# Fitting a minibinder to a mixed polar and nonpolar surface

How can a small helical protein cover a surface where hydrophobic side chains lie among charged ones? Burying the first kind is generally favorable, but taking water away from the second is costly unless the binder supplies polar partners. The target posing this problem is a virulence factor domain-containing protein from Alphaproteobacteria.

Target sequence: MAKLSVLYWRDIPTLVEGRDKDGVKKVELSKRFSELVDMIAMQKGLVGTDQYLQNWKRKRLPDSDFSASQSVHDLVQEFEERYEKIRNDALTSLE

Starting minibinder, 91 residues: MEEKREEIKELIKEFVEKNLDEKDLKIVIEMFEAYWSKYFGKGSKNKDAIKFFIYEFSNEFIDLYTMHPKEDSELKDFQEFIIKIKKILEQ

Predicted structure:
């Protein structure tokens, strides 16, 4: 049984964390996700503002029956496969 | 400015002791000092120094920040911590 969470800036994931009886597994998504956050923050004038900080959220996902290591690996792969959709959704929401 | 630097280092110590492992304190202080030197160090002329210091420091620190599972407001104390630093710098 693994407890899962994801660190988001708005709707952009950046970090995946899983915990089970054997420990904690944390995996940072590829840098293109943090680069997307940076691009939007710069375009919207959010750099260094309280509003930028307030958009960071850690969301807990449903528990997994797999290990933390396996669950985190699968979730990272899913986010990496969906990068283009995540980017397009994020850019559309700038309006 | 030196007084603000020491005040912020005390806030960092308190935050790390409350929310992280004591062994992380050296890492966070080194991170703080690097960005402090970059934006407020001798010869620095960046007119947006506070803005970029806060942005870069918070971005690097949040990756290190370790949290127990919490509800949707789990990052509130991190955000309040960074905002408090920003307020000290803006005095």
């Amino acid at each position: 049984m693994a407890k899962l969470s994801v660190l988001y800036w708005r709707d952009i994931p950046t970090l995946v964390e899983g915990r089970d009886k054997d420990g904690v597994k944390k995996v940072e998504l590829s840098k293109r996700f943090s680069e997307l956050v940076d691009m939007i923050a710069m375009q919207k004038g959010l750099v260094g503002t309280d509003q930028y900080l307030q958009n960071w959220k850690r969301k807990r996902l449903p528990d997994s029956d797999f290990s933390a290591s396996q669950s985190v690996h699968d979730l990272v792969q899913e986010f990496e496969e969906r990068y283009e959709k995540i980017r397009n959704d994020a850019l559309t929401s700038l309006e | 400015m030196e007084e603000k630097r020491e005040e912020i280092k005390e806030l960092i110590k308190e935050f790390v002791e409350k929310n992280l492992d004591e062994k992380d304190l050296k890492i966070v202080i080194e991170m703080f000092e690097a960005y402090w030197s970059k934006y407020f160090g001798k010869g620095s002329k960046n007119k947006d120094a506070i803005k970029f210091f806060i942005y870069e420091f918070s971005n690097e620190f949040i990756d290190l920040y370790t949290m127990h599972p919490k509800e949707d407001s789990e990052l509130k104390d991190f955000q309040e911590f960074i905002i408090k630093i920003k307020k000290i710098l803006e005095q």

Every structure and outcome here comes from computation, and none from an assay. Each step makes one or more replacements in the incumbent, the best binder design so far.

## Contacts along helices 3 and 4

Step 1. What happens on changing Tyr55 to Phe? This helix 3 tyrosine hydrogen-bonds to target Asp38 and lies against Asp38, Ala41, Val47 and Tyr52.

Prediction: The variant is expected to be a much weaker binder. No reliable complex emerges. Phe keeps the ring and lacks only the hydroxyl, which suggests that the bond to Asp38 is important.

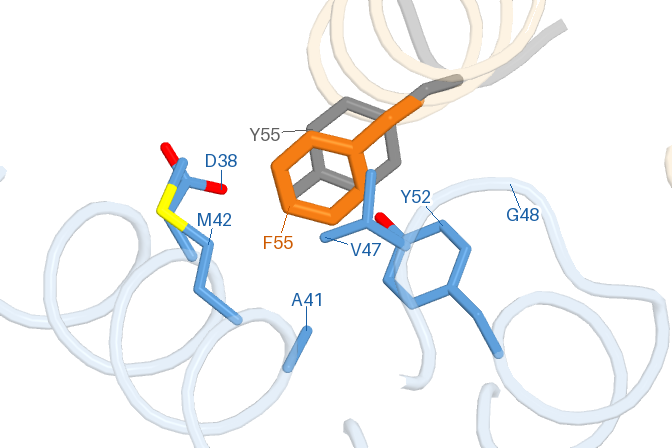
Tyr55 to Phe, with the old side chain gray, the new one orange, and target residues including Asp38, Val47 and Tyr52 blue. The close-ups each come from a single predicted structure, whose polar contacts are dashed; some don't hold up in repeat predictions, and the text doesn't count them.

Step 2. Met67, in helix 3, has no lasting contact with the target. What does Met67 to Ser do?

Prediction: A stronger binder is expected, and it becomes the incumbent. Ser67 touches target Lys26 and makes a backbone hydrogen bond with Arg19, while binder Gln79 loses its bond to the target's Trp56 backbone. A small polar residue may let this end of the helix settle closer.

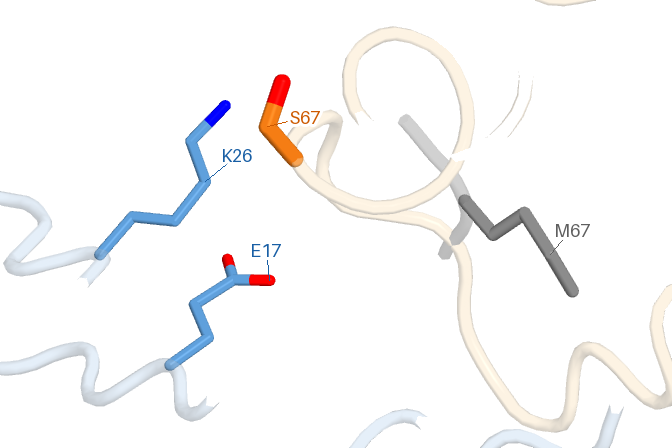
Met67 to Ser near target Glu17 and Lys26, with the old binder laid onto the new pose.

Step 3. In helix 4, Gln79 rests on target Leu53 and hydrogen-bonds to its backbone. How does Gln79 to Glu fare?

Prediction: This design is expected to be a far weaker binder. Glu79 touches target Leu53 and Gln54, but its hydrogen bond now goes to Gln54. Losing the amide donor, or adding negative charge near target Asp50, may be responsible.

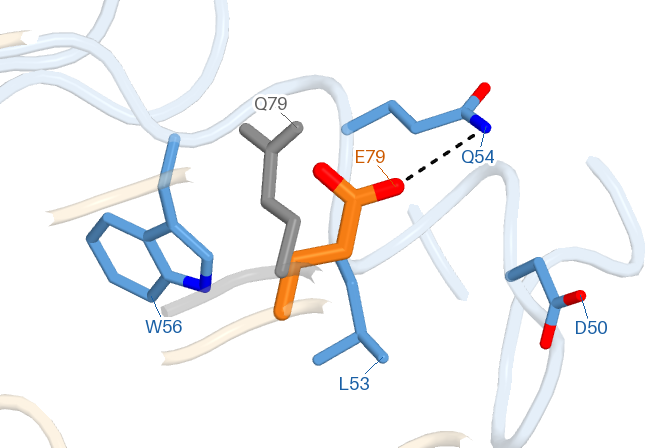
Gln79 to Glu among target Asp50, Leu53, Gln54 and Trp56.

Step 4. What about Phe52 to Tyr, Leu75 to Phe and Ile83 to Val together? Phe52 in helix 3 touches target Val47, loop residue Leu75 meets target Trp56 and Lys57, and Ile83 in helix 4 lies against target Asp50.

Prediction: Expected binding is about the same, so the incumbent stays. Tyr52 keeps Val47, and Phe75 adds target Leu7 and Arg58. However, Val83 only grazes Asp50, and binder Ile62 loses contact with Leu7. Gains and losses may cancel.

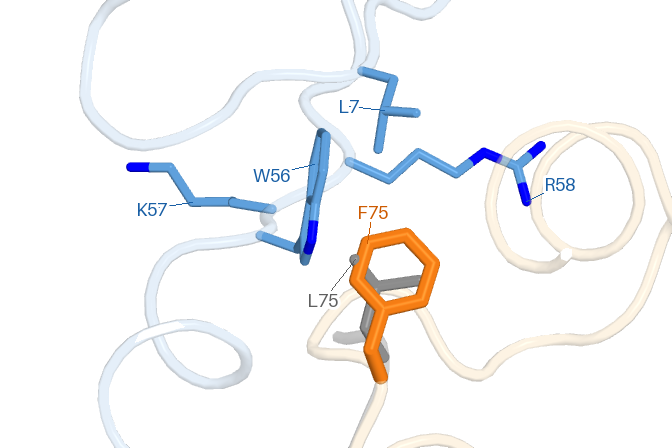
Leu75 to Phe beside target Leu7, Trp56, Lys57 and Arg58.

Step 5. What follows from Phe52 to Arg, which exchanges the ring on target Val47 for a charged chain?

Prediction: The result is expected to be neither a stronger nor a weaker binder, and is not kept. Arg52 finds no consistent partner, while binder Lys51 gains contact with target Gly48. The ring seems dispensable.

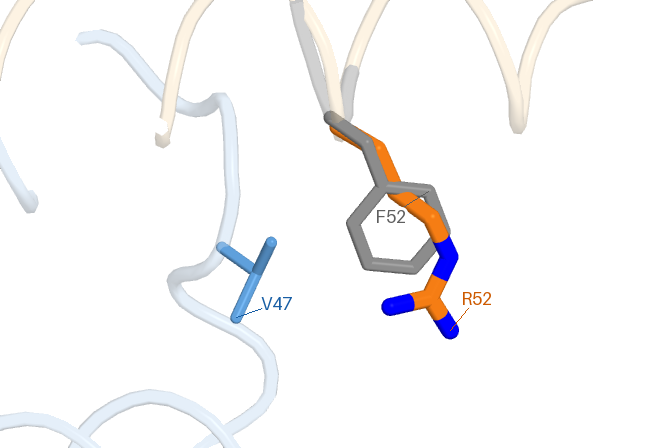
Phe52 to Arg near target Val47.

## Helix 3 and the adjoining loop

Step 6. How does Leu75 to Phe behave alone? The leucine sits against target Trp56 and Lys57.

Prediction: It is expected to give a stronger binder, and Phe75 is carried forward. The ring spans target Leu7, Trp56, Lys57 and Arg58, and binder Ser67 gains a hydrogen bond to target Glu17. A broad, flat side chain probably covers this patch better, since even Lys and Arg offer nonpolar stems. The accompanying replacements in step 4 apparently masked the benefit.

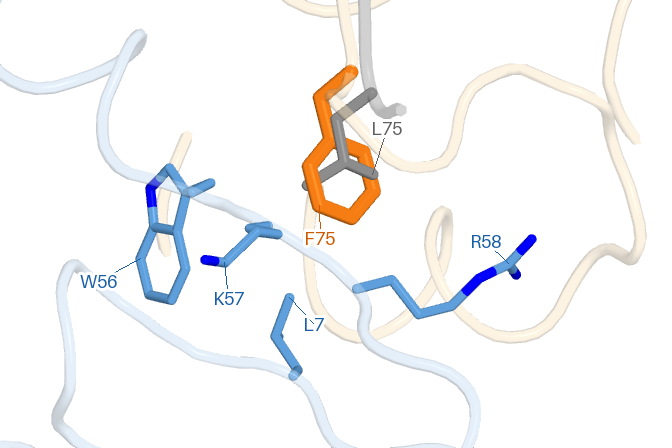
Leu75 to Phe with target Leu7, Trp56, Lys57 and Arg58.

Step 7. Asn59, in helix 3, touches target Tyr52 and hydrogen-bonds to it. What comes of Asn59 to Asp?

Prediction: A much weaker binder is expected, with no dependable placement on the target. The shape hardly changes, so the likely trouble is the lost amide donor or a new negative charge near target Asp38.

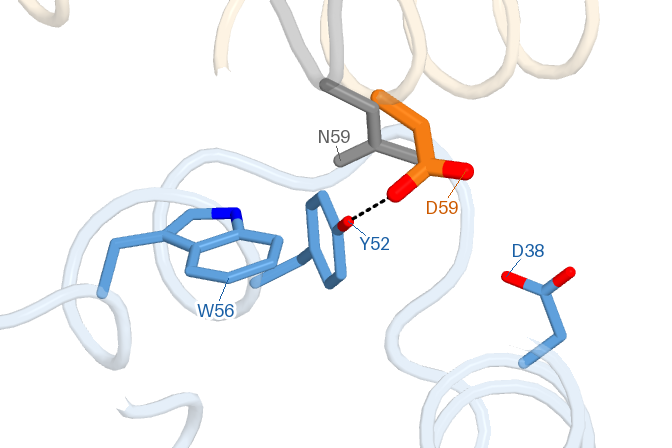
Asn59 to Asp near target Asp38, Tyr52 and Trp56.

Step 8. What if Tyr55 to Lys, Ser67 to Asp and Ile82 to Phe are combined? Tyr55 bonds to target Asp38, Ser67 bonds to target Glu17, Arg19 and Lys26, and Ile82 in helix 4 touches target Leu53.

Prediction: The combination is expected to be a far weaker binder. Salt bridges form from Lys55 to target Asp38 and from binder Asp67 and Asp63 to target Lys26, and Phe82 keeps Leu53. Yet binder Asn59 loses its packing against target Tyr52, and binder Lys70 and Lys86 lose backbone hydrogen bonds. The new charge pairs apparently cannot compensate, though no single replacement can be blamed.

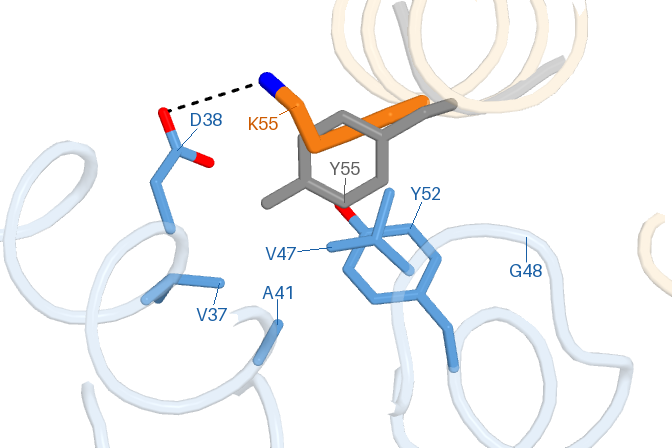
Tyr55 to Lys among target Asp38, Ala41, Val47 and Tyr52.

Step 9. How does Tyr55 to Lys fare with Leu64 to Ala and Pro69 to Leu? Tyr55 holds target Asp38, while Leu64 in helix 3 and Pro69 in the loop only brush target Lys26 and Arg58, respectively.

Prediction: Expect a much weaker binder. Its position on the target is uncertain. Losing Tyr55 is a plausible cause, but the other replacements could also disturb the helix or loop.

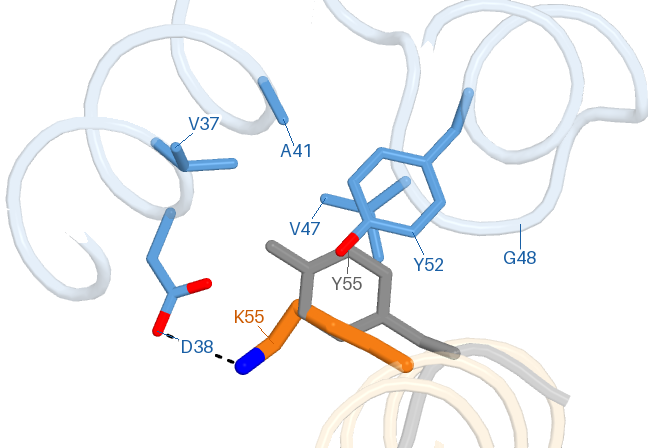
Tyr55 to Lys near target Val37, Asp38, Val47 and Tyr52.

Step 10. What do Phe52 to Leu, Tyr55 to Phe and Gln79 to Asn do together? Both rings touch target Val47, Tyr55 bonds to target Asp38, and Gln79 now rests against target Leu53 and Gln54.

Prediction: They are expected to make a far weaker binder, and no convincing complex results. Tyr55 to Phe has this effect alone in step 1, so the missing hydroxyl may be explanation enough.

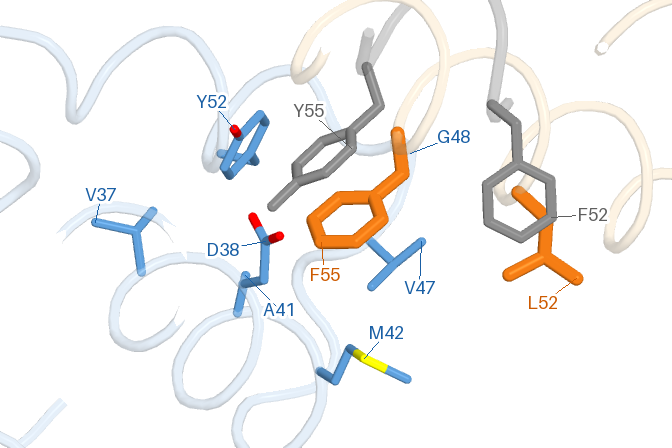
Tyr55 to Phe and Phe52 to Leu around target Asp38, Val47 and Tyr52.

Step 11. What about Ser67 to Leu, Glu74 to Gln and Phe75 to Glu? Ser67 bonds to target Glu17, Arg19 and Lys26. In the loop, Glu74 skims target Trp56, and Phe75 covers the patch around it.

Prediction: Here a much weaker binder is expected, and its contacts cannot be reliably assigned. Putting a hydrocarbon at a polar site and a charge at a packing site could each hurt, but this step cannot separate them.

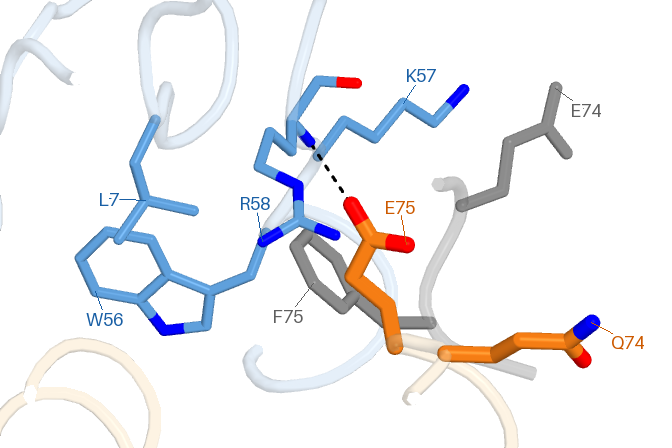
Phe75 to Glu and Glu74 to Gln beside target Leu7, Trp56, Lys57 and Arg58.

Step 12. Loop residue Asp72 has no persistent target contact. What is the effect of Asp72 to Glu?

Prediction: The variant is expected to be a far weaker binder. Glu72 also lacks a target partner, but binder Ser67 loses its bonds to target Glu17 and Lys26, and binder Ser73 loses its backbone pairing with target Arg58. Direct contacts do not explain this, although the loop's shape may depend on Asp72.

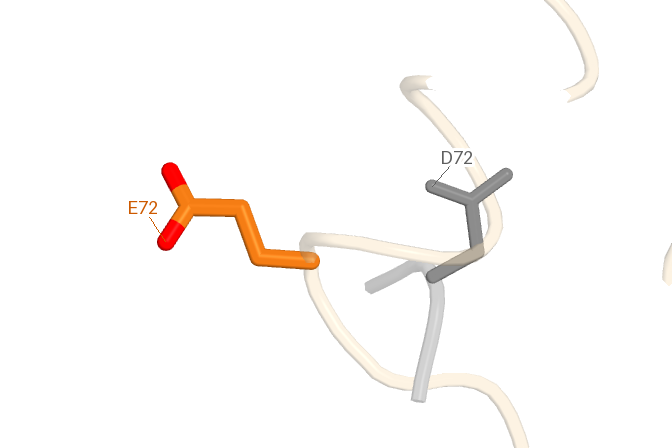
Asp72 to Glu, with no target residue close enough to draw.

## The length of helix 3

Step 13. Lys51 leans on target Val47. What does Lys51 to Arg change?

Prediction: An about equally strong binder is expected, and Lys51 stays. Arg51 hydrogen-bonds to the Val47 backbone, perhaps gaining little over the water it displaces.

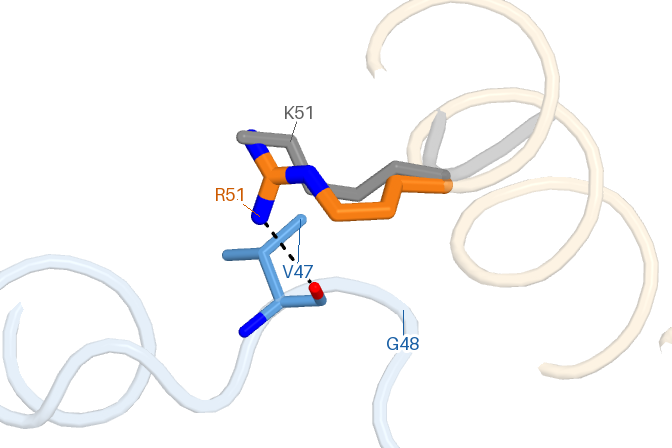
Lys51 to Arg beside target Val47 and Gly48.

Step 14. How do Asp63 to Phe, Thr66 to Ser and Glu71 to Asp fare together? Asp63 touches target Leu15, makes a backbone hydrogen bond with Lys26 and sits near the like charge of Glu28. Thr66 touches target Leu7 and has a backbone bond with Arg58. Loop residue Glu71 has no regular target partner.

Prediction: This design is expected to be a stronger binder and becomes the incumbent. Phe63 lies against target Leu7, Thr14, Leu15, Glu28 and Trp56. Ser66 preserves the threonine's contacts, and Asp71 just reaches target Arg58. Trading repulsion for packing at position 63 is a plausible reason, but no variant isolates it.

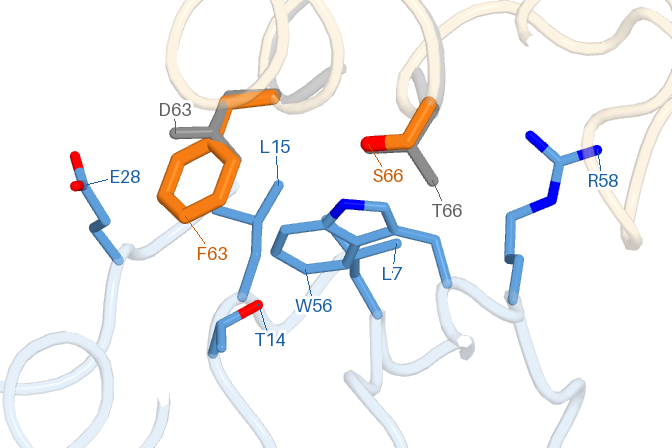
Asp63 to Phe and Thr66 to Ser among target Leu7, Leu15, Glu28, Trp56 and Arg58.

Step 15. What happens when Phe63 to Tyr adds a hydroxyl to the ring covering target Leu7, Leu15 and their neighbors?

Prediction: Expected strength is essentially unchanged, and Phe63 remains. Tyr63 touches the same residues, suggesting that the patch accepts either ring and gains nothing from the hydroxyl.

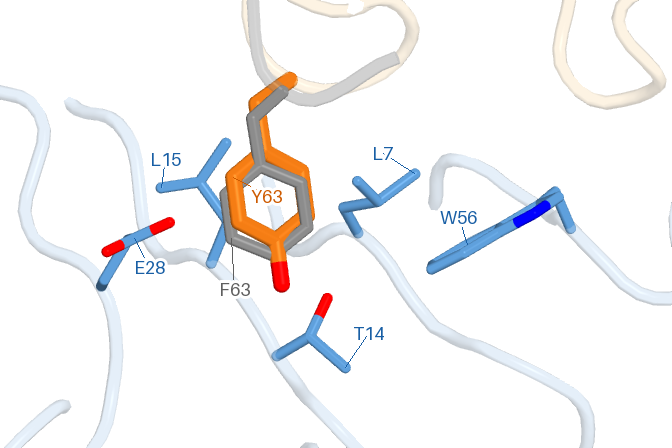
Phe63 to Tyr against target Leu7, Thr14, Leu15, Glu28 and Trp56.

## The loop and its flanking helices

Step 16. In helix 4, Lys86 forms a salt bridge with target Asp50 and bonds to the backbone of target Gly48. What does Lys86 to Ala do?

Prediction: The design is expected to be a weaker binder. Ala86 makes no sustained contact, and the loss of both polar links probably accounts for the decline.

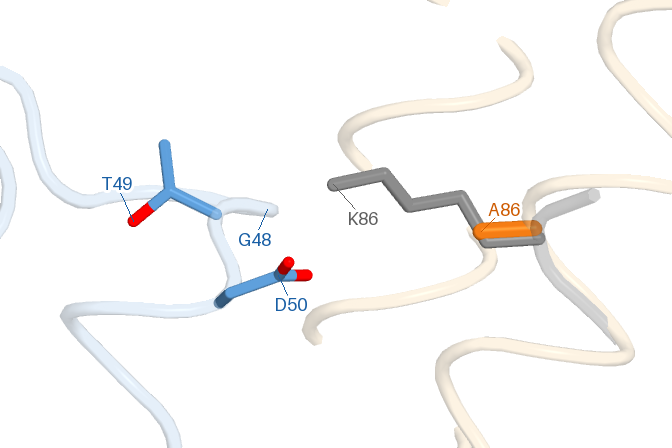
Lys86 to Ala near target Gly48, Thr49 and Asp50.

Step 17. Loop residue Lys70 makes a backbone hydrogen bond with target Arg58. What follows from Lys70 to Arg?

Prediction: A comparable binder is expected, so the incumbent stands. The bond persists, as seems reasonable for a backbone interaction when both side chains are long and positive.

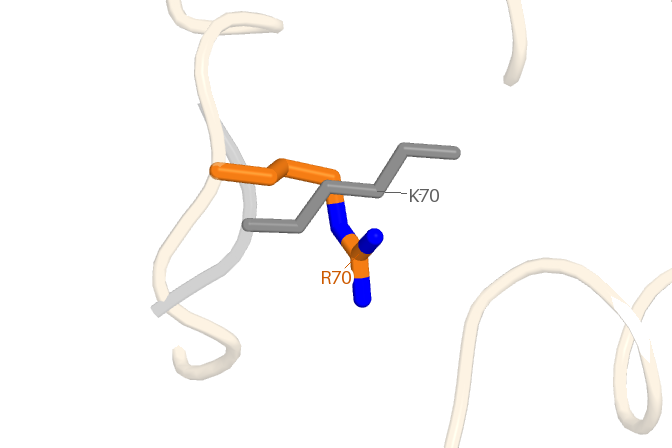
Lys70 to Arg, with no target residue near enough to show.

Step 18. Phe75 covers target Leu7, Trp56, Lys57 and Arg58. How does Phe75 to Trp fare?

Prediction: The larger ring is expected to give a much weaker binder. Trp75 only grazes Leu7, Trp56 and Lys57. Binder Ser67 loses its bond to target Lys26, and binder Ser73 its pairing with target Arg58. Trp may be too bulky to sit here without shifting the loop.

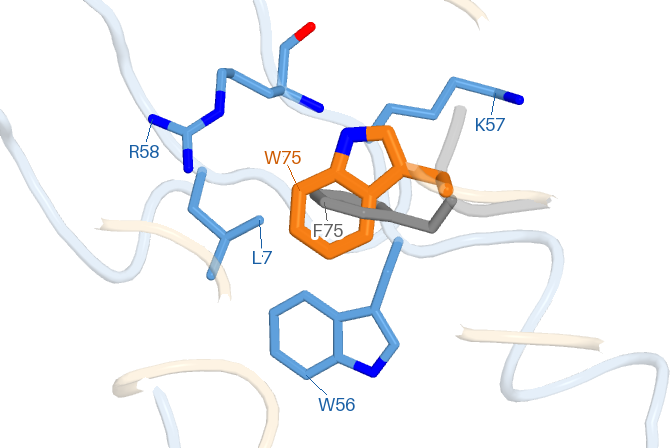
Phe75 to Trp beside target Leu7, Trp56, Lys57 and Arg58.

Step 19. What results from Ile29 to Leu, Tyr55 to Lys and His68 to Leu? Ile29 in helix 2 has no stable target contact, Tyr55 engages target Asp38, Ala41, Val47 and Tyr52, and loop residue His68 brushes target Arg58.

Prediction: A far weaker binder is expected. Lys55 forms a salt bridge with Asp38 and keeps Val47 and Tyr52 but loses Ala41, and neither leucine engages the target. Lys55 is never tried alone, but its poor showing in every combination suggests that charge cannot replace the tyrosine.

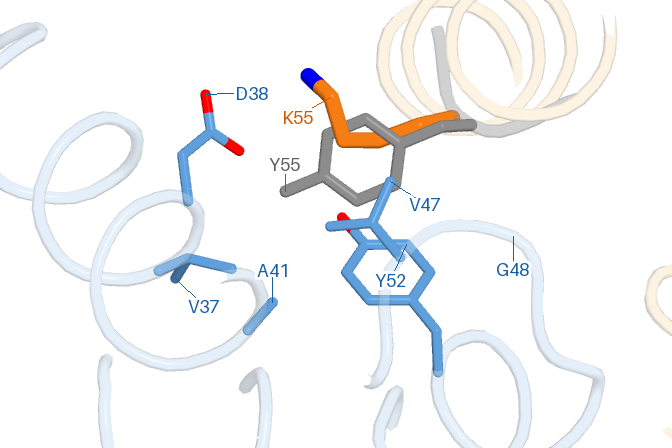
Tyr55 to Lys with target Asp38, Ala41, Val47 and Tyr52.

## The whole interface

The best design comes from step 14 and is expected to be a much stronger binder than the start. It carries Met67 to Ser, Leu75 to Phe, Asp63 to Phe, Thr66 to Ser and Glu71 to Asp.

Final sequence: MEEKREEIKELIKEFVEKNLDEKDLKIVIEMFEAYWSKYFGKGSKNKDAIKFFIYEFSNEFIFLYSSHPKDDSEFKDFQEFIIKIKKILEQ

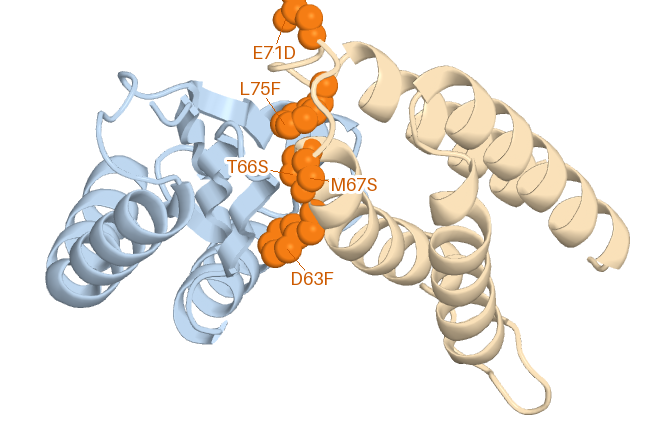
The final complex, with the target pale blue, the binder pale orange and side chains that differ from the start as orange spheres.

The predictions favor a binder with specific polar anchors: Tyr55 for target Asp38, Asn59 for target Tyr52, a neutral Gln79 beside target Leu53, and Lys86 for target Asp50 and Gly48. Around target Leu7 and Trp56, they favor Phe at binder position 75 and accept Phe or Tyr at 63. They also favor a small polar Ser67 near target Arg19 and Lys26, and a loop that keeps Asp72 and its backbone bonds to target Arg58. Binder positions 51, 52 and 70 tolerate the replacements tried there singly.

They disfavor removing the Tyr55 hydroxyl, placing acids at binder positions 59 or 79, and enlarging Phe75 to Trp. Extra salt bridges do not appear to make up for a lost anchor.